Student: The target is a ParB-like nuclease: MAVKWLDEPETHDYDAAAAYLSMLAENDSVDGTVASLKAAKPVFRKAKDILRAADLKLLPETNAHVRSDLAKISDGKKLSPILLVRGSAVGGFPLQIADGYHRVCASYLTDENTDIPCHLVSWQ

The starting binder is a nanobody, numbered sequentially along its chain: QLQLVESGGGLVQAGGSLRLSCTASGSVEQAGWFRQGPGKEREFVAVIMWEGGRIYYVDSVKGRFTISRDNAKNTLYLQMNSLKSEDTAVYYCAALSYWDSTKKYWGKGTRVTVSS

Structure prediction before any mutation:
Amino acid sequence: MAVKWLDEPETHDYDAAAAYLSMLAENDSVDGTVASLKAAKPVFRKAKDILRAADLKLLPETNAHVRSDLAKISDGKKLSPILLVRGSAVGGFPLQIADGYHRVCASYLTDENTDIPCHLVSWQ
Amino acid sequence: QLQLVESGGGLVQAGGSLRLSCTASGSVEQAGWFRQGPGKEREFVAVIMWEGGRIYYVDSVKGRFTISRDNAKNTLYLQMNSLKSEDTAVYYCAALSYWDSTKKYWGKGTRVTVSS
């Protein structure tokens, strides 16, 4: 079964991204970066490429959030696109999955070749 | 509602060491230390961005500070070595809840004063 995706992220996805980015940057940069995410057009990436660029492992189906996303896929529900921020030379950050790490993992476990819709921006 | 309680602050001479602790009332996913010096805005110091994941430091503390966590105790640590007067600040623990990642929670802070 193919993974289904919403055309746009939802409000709470951007709220989650803002909270995540606030652990790495000051409020003005977070606000600018989230505004850029809201304005971005989707690009498509494979789960393995996202995880490798973020230097993150594939979480298993025993992870509670991954299991919840797998249940959504099984029910035919659409997942929100992934919110990504390019790595920064300041602080040496890799690609940041600002929202959707568990959805990336669930998508991989369903079909590793899925083209995942992402909003990918640079830090502002 | 997640509560974070810091401890371990105090007065120390330059070149000395302190270890800060932060205990969370529940599970956290991303956690870190921030600090606010006199008349300055709060800045990040060190963060762990996923359980067992990447650790990031502000450049001014690299090689001197070490962040770690003990998930069994819901406790975050900041080992601060080779302290400088510039490290004088109120140090705050911050975290995102494992179950609700849309809000960042803050501790009340612990004061660190580095004297010459």

Tutor: All the structures and binding effects here come from computation rather than measurement.

Student: The first design has p.Ala94Leu and p.Leu96Phe. Both original binder residues touch target Met23, and Leu96 also meets target Ala19. Is affinity left intact?

Tutor: No, predicted affinity drops sharply. The larger residues keep those partners, but binder Lys104 loses its hold on target Ser22 and Met23. Crowding is plausible, though this pair alone cannot show which mutation is responsible.

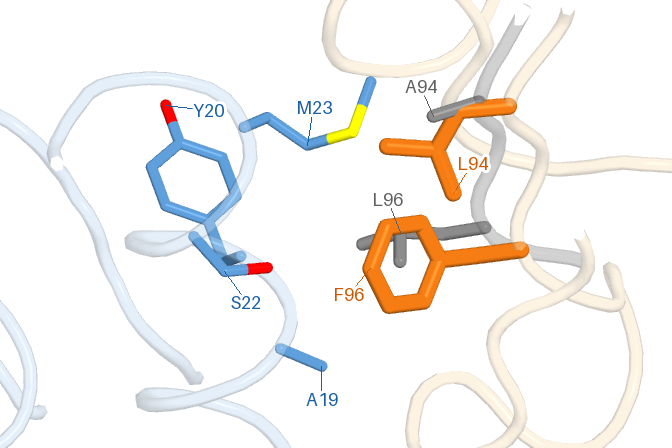
The p.Ala94Leu and p.Leu96Phe sites, with old side chains gray, new ones orange, and target Ala19, Tyr20, Ser22 and Met23 blue. The close-ups each come from a single predicted structure, whose polar contacts are dashed; the text counts only contacts that most of the models share.

Student: What do p.Gln30Asp and p.Leu96Ile do to binding? Binder Gln30 rests against target Tyr20, and Leu96 against target Ala19 and Met23.

Tutor: They weaken predicted binding. Ile96 keeps both partners, but Asp30 only grazes the target, and binder Trp50 loses target Tyr20 and Leu56. A short, charged side chain probably suits this hydrophobic patch poorly, although its effect is not isolated.

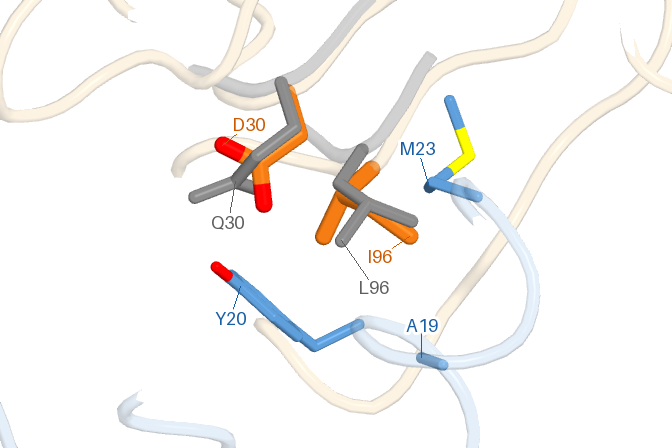
Mutations p.Gln30Asp and p.Leu96Ile beside target Ala19, Tyr20 and Met23.

Student: Rate p.Gln30Leu with p.Arg54Lys. Binder Gln30 touches target Tyr20, while Arg54 forms a salt bridge with target Asp55.

Tutor: Beneficial, the predictions say, and this design becomes the current lead. Leu30 contacts target Tyr20 and Met23, while Lys54 keeps the salt bridge and adds target Leu56. Extra hydrophobic contact with the charge pairing preserved may explain the gain, which belongs to the two mutations jointly.

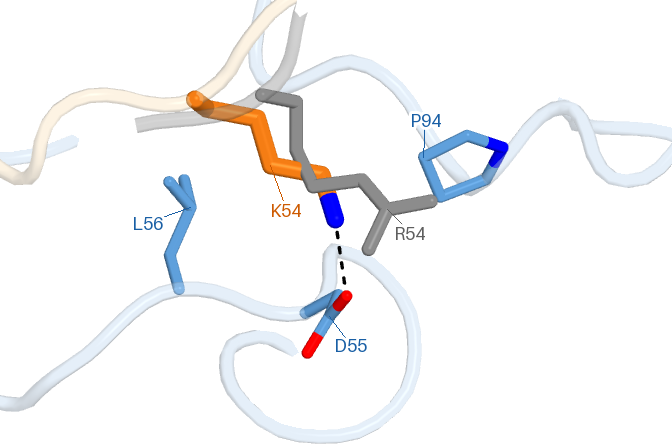
Mutation p.Arg54Lys with target Asp55, Leu56 and Pro94.

Student: Binder Leu96 now sits against target Ala19, Tyr20 and Met23. How does p.Leu96Phe alone fare compared with the current lead?

Tutor: It is predicted to fare far worse. Phe96 loses target Met23, and binder Met49 and Glu51 lose contacts too. The rigid ring seems to fit this target helix less well than leucine, despite being hydrophobic.

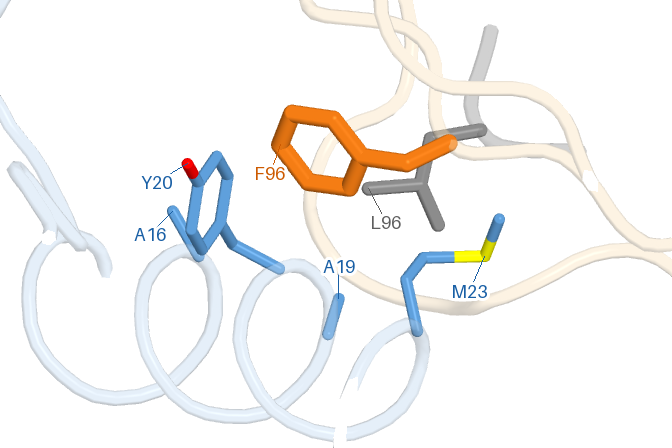
Mutation p.Leu96Phe with target Ala16, Ala19, Tyr20 and Met23.

Student: Binder Tyr56 touches target Leu24, Phe93 and Pro94 and hydrogen-bonds to target Gln96. Does p.Tyr56Ile preserve affinity?

Tutor: Yes, predicted affinity is about the same, and the current lead keeps tyrosine. Ile56 retains only target Phe93; the contacts do not explain why losing the rest costs so little.

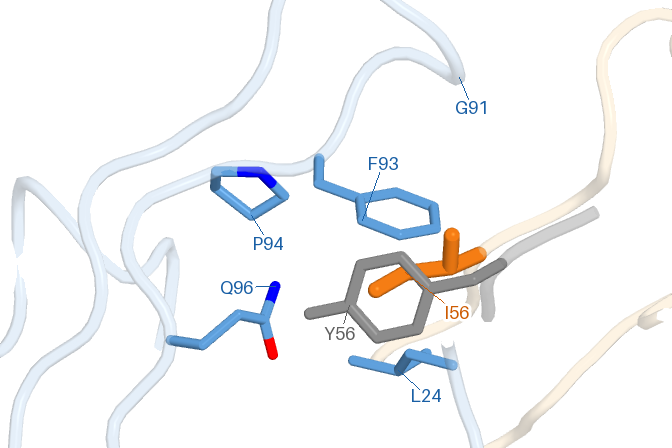
Mutation p.Tyr56Ile with target Leu24, Phe93, Pro94 and Gln96.

Student: What do p.Met49Val and p.Lys104Thr do? Binder Met49 lies against target Leu56 and Tyr101, while Lys104 hydrogen-bonds to target Ser22 and touches Met23.

Tutor: They greatly weaken modelled binding. Val49 keeps only target Leu56, and Thr104 loses the hydrogen bonds. Both replacements may be too short to reach their partners, but their effects cannot be separated.

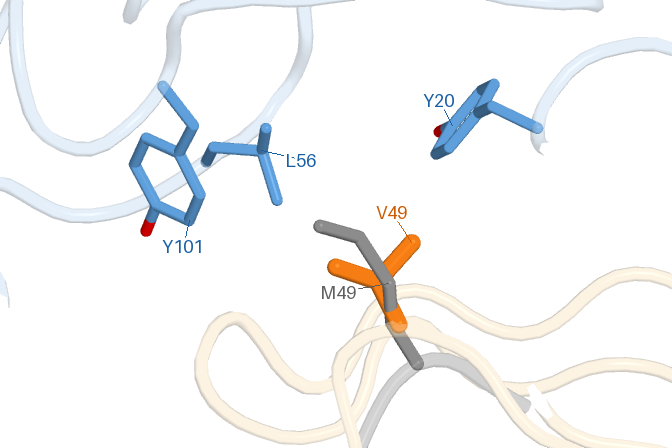
Mutation p.Met49Val with target Tyr20, Leu56 and Tyr101.

Student: How would you rate p.Tyr98Ile? Binder Tyr98 leans on target His65 and makes a backbone hydrogen bond to it.

Tutor: Very harmful, by prediction. Ile98 hardly reaches that histidine, and binder Trp99 loses it as well. Isoleucine branches close to the backbone, which may unsettle this binder loop.

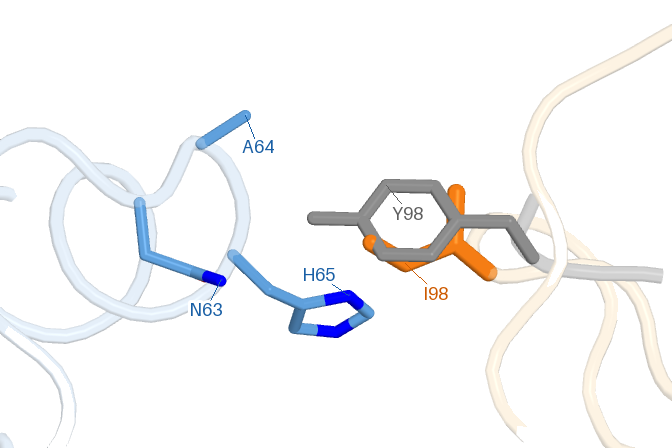
Mutation p.Tyr98Ile with target Asn63, Ala64 and His65.

Student: Binder Ala95 only brushes target Met23. How does p.Ala95Phe compare with the current lead?

Tutor: Its predicted binding is much worse. Phe95 finds no lasting contact with the target. The ring might disturb the nanobody's own packing, but the interface contacts leave the cause open.

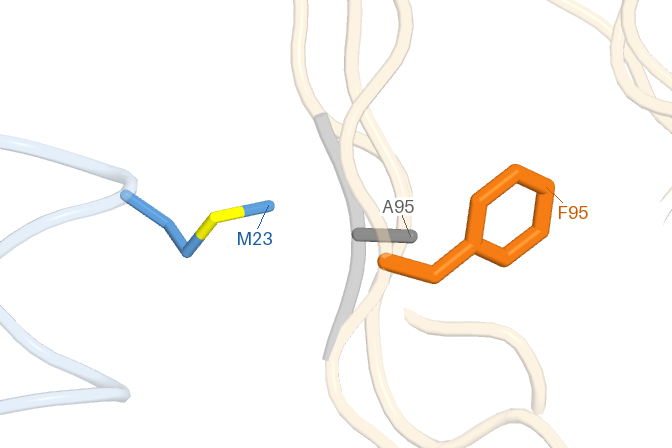
Mutation p.Ala95Phe with target Met23.

Student: Does affinity survive p.Gly32Arg with p.Glu51Met? Binder Gly32 grazes target Met23, while Glu51 touches target Leu59 and hydrogen-bonds to target Asn63 and His102.

Tutor: No, predicted affinity falls steeply. The binder cannot be placed reliably on the target, so its new contacts are unknown. A bulky, charged arginine near the methionine and the removal of a hydrogen-bonding group could both contribute.

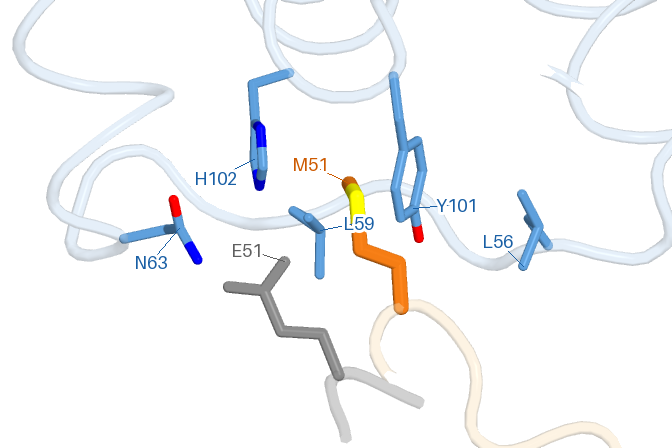
Mutation p.Glu51Met, overlaid on the earlier design's pose, with target Leu59, Asn63 and His102.

Student: What does p.Glu51Met do alone, replacing that same partner of target Leu59, Asn63 and His102?

Tutor: It weakens predicted binding, though less than the pair does, suggesting that the arginine adds its own cost. Met51 merely skims target Leu59 and Asn63, and probably cannot make up for the carboxylate's hydrogen bonds.

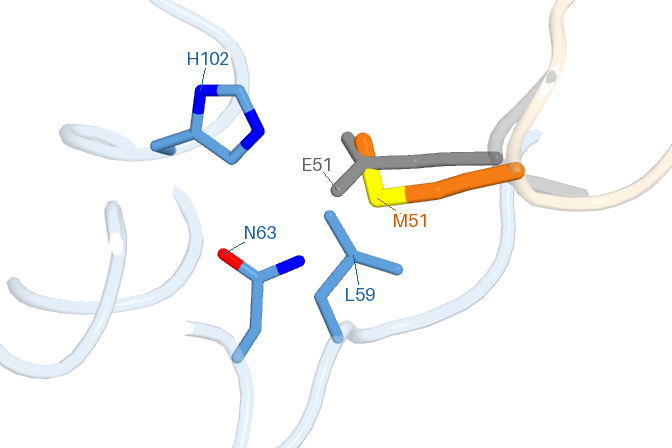
Mutation p.Glu51Met with target Leu59, Asn63 and His102.

Student: Rate p.Leu30Asp with p.Leu96Tyr. Both binder leucines contact target Tyr20 and Met23, and Leu96 also meets target Ala19.

Tutor: Strongly harmful in the predictions. The binder shifts, and both positions lose target Tyr20. Tyr96 gains a hydrogen bond to target Ser22, and binder Arg42 a salt bridge to target Glu26, but these apparently cannot offset the disrupted hydrophobic fit.

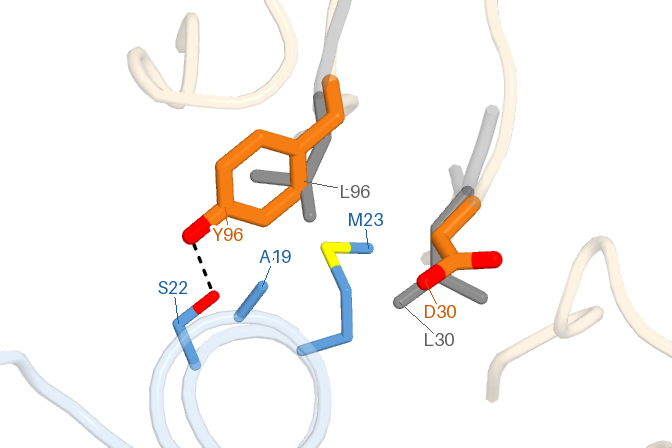
Mutations p.Leu30Asp and p.Leu96Tyr, with the old binder overlaid on the new pose, beside target Ala19, Ser22 and Met23.

Student: Binder Gly32 has only a glancing contact with target Met23. How does p.Gly32Val fare?

Tutor: Far worse than the current lead, as modelled. Val32 does press against the methionine, but binder Val47 loses target Met23 and Leu24, and binder Phe44 also loses that leucine. Glycine probably leaves room for the target helix to settle in, which would fit the arginine result too.

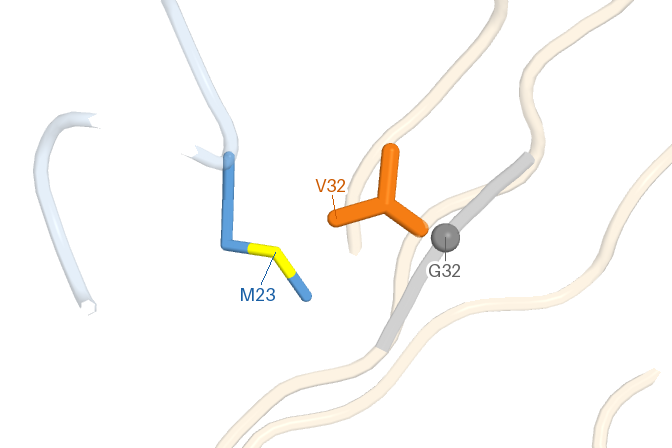
Mutation p.Gly32Val with target Met23.

Student: Binder Trp99 rests on target His65. Does p.Trp99Ser leave affinity intact?

Tutor: Yes, computed affinity holds, and the current lead is unchanged. Ser99 has no stable target contact, and binder Tyr98 loses its backbone hydrogen bond while gaining contact with target His102. Either the tryptophan and that bond contribute little, or the new contact compensates.

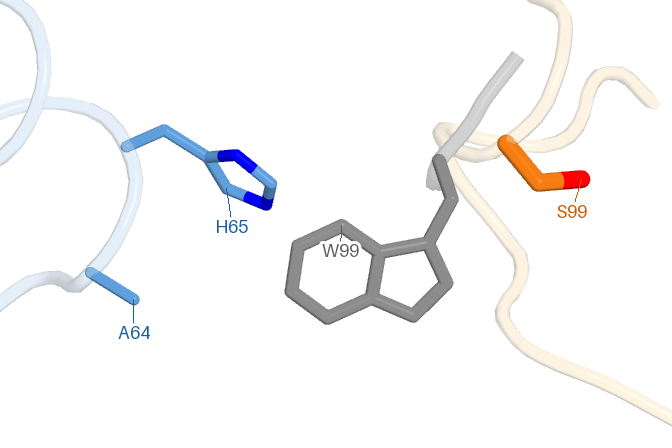
Mutation p.Trp99Ser with target Ala64 and His65.

Student: What does p.Gly52Ala do to binding? Binder Gly52 scarcely reaches target Lys57.

Tutor: It strengthens predicted binding, so this design becomes the current lead. Ala52 sits against target Tyr101, although binder Phe44 loses target Leu24. The added methyl group likely fills a small space beside the tyrosine ring.

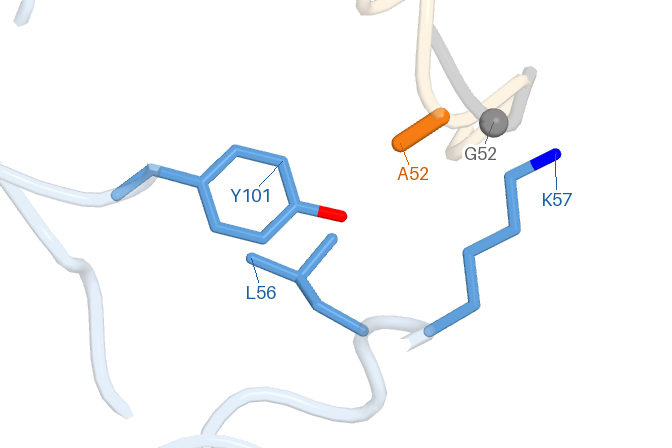
Mutation p.Gly52Ala with target Leu56, Lys57 and Tyr101.

Student: Rate p.Glu29Tyr with p.Leu96Ile. Binder Glu29 brushes target His65 and His102, while Leu96 contacts target Ala19, Tyr20 and Met23.

Tutor: Most likely neutral for predicted binding, and neither is carried forward. Tyr29 settles against target Tyr20 and His102, while Ile96 gives up target Tyr20. A gain and a loss may cancel, or both may be small.

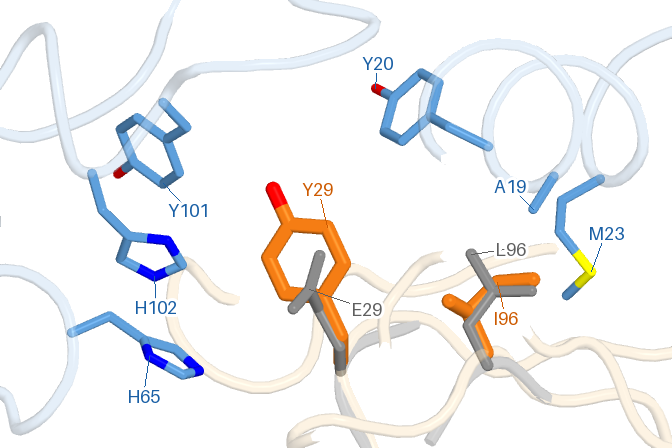
Mutations p.Glu29Tyr and p.Leu96Ile with target Ala19, Tyr20, Met23 and His102.

Student: How does a design with p.Leu30Asn and p.Ala95Gly compare? Binder Leu30 lies against target Tyr20 and Met23, and Ala95 just grazes the latter.

Tutor: It is expected to bind worse than the current lead. Both new residues make only marginal contact, and binder Met49 trades target Leu56 and Tyr101 for Tyr20 and Leu24. Losing leucine's hydrophobic surface is a plausible cause, as in the aspartate designs, but glycine's flexibility could also matter.

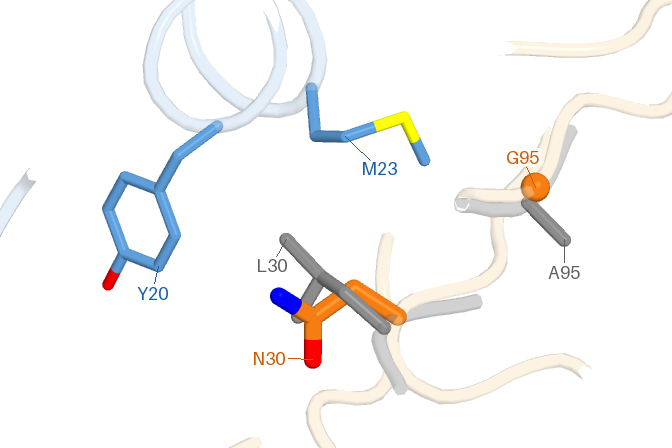
Mutations p.Leu30Asn and p.Ala95Gly with target Tyr20 and Met23.

Student: Do p.Glu29Tyr and p.Tyr98Leu preserve affinity? Binder Glu29 skims target His65 and His102, while Tyr98 has its contact and backbone hydrogen bond with target His65.

Tutor: Yes, predicted affinity is roughly level, so the current lead stays. Leu98 only brushes the two histidines, but Tyr29 meets target Tyr20 and His102, and binder Glu51 also rests on the latter. These gains may compensate, or leucine may suit the loop better than isoleucine does.

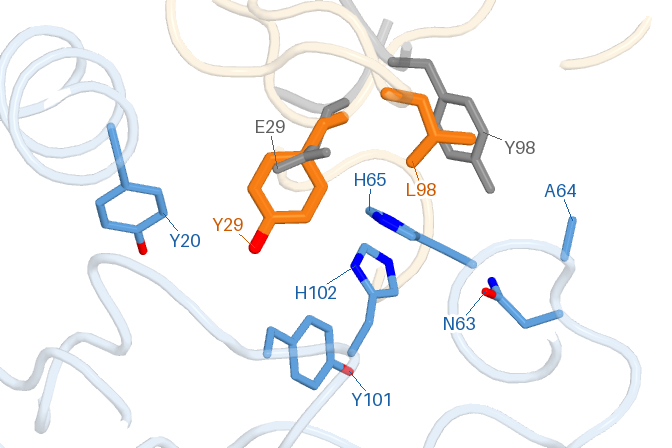
Mutations p.Glu29Tyr and p.Tyr98Leu with target Tyr20, His65 and His102.

Student: Binder Ala52 touches target Tyr101. What does p.Ala52Ile do?

Tutor: Nothing notable; modelled binding holds steady, and alanine stays. Ile52 contacts target Leu56 and Lys57 instead, while binder Glu51 loses target Leu59. The extra bulk seems simply to exchange one set of contacts for another.

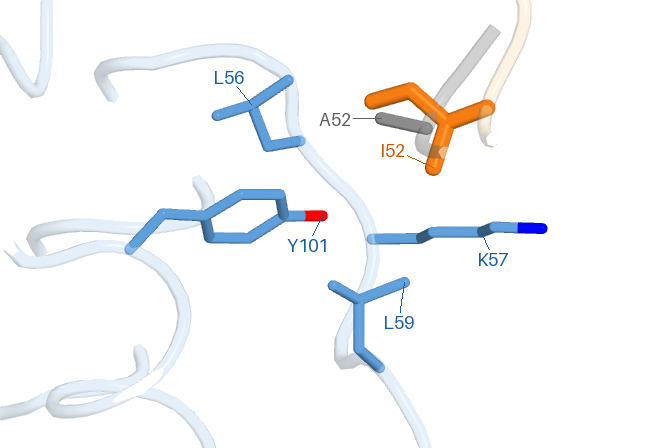
Mutation p.Ala52Ile with target Leu56, Lys57, Leu59 and Tyr101.

Student: Which design is best overall?

Tutor: The one carrying p.Gln30Leu, p.Gly52Ala and p.Arg54Lys, which has a confidently modelled interface and is predicted to bind far better than the starting nanobody.

Its sequence is: QLQLVESGGGLVQAGGSLRLSCTASGSVELAGWFRQGPGKEREFVAVIMWEAGKIYYVDSVKGRFTISRDNAKNTLYLQMNSLKSEDTAVYYCAALSYWDSTKKYWGKGTRVTVSS

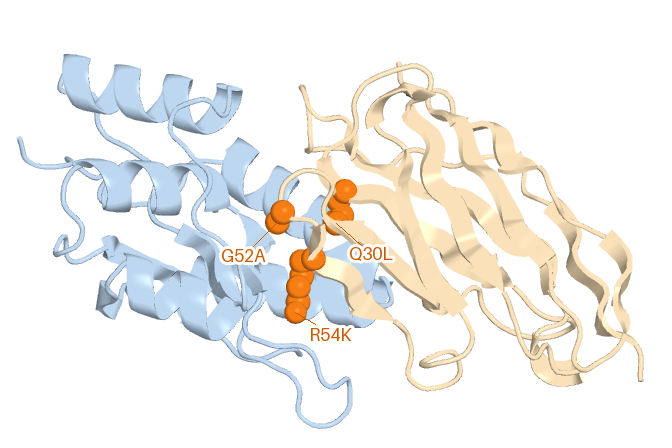
The whole complex, with the target pale blue, the binder pale orange and side chains that differ from the start as orange spheres.

Student: What does this target want from a binder?

Tutor: The predictions favor a close hydrophobic fit around the target helix bearing Ala19, Tyr20 and Met23. That means leucines at binder positions 30 and 96, alongside Phe34 and Val47, with Gly32 and Ala95 kept small. Nearby, they favor binder Glu51 for hydrogen bonds to target Asn63 and His102, and a nonpolar side chain at binder position 52, where alanine is enough.

Binder Lys54 pairs with target Asp55, binder Met49 reaches target Tyr101, and binder Lys104 bonds to target Ser22, though the evidence for each comes from paired mutations. Binder positions 56 and 99 tolerate the smaller residues tried.

The predictions argue against bulk at binder positions 32 and 95, aromatic rings at 96, isoleucine at 98 and methionine at 51. Less certainly, they also disfavor short polar residues at 30, beside the target's hydrophobic patch.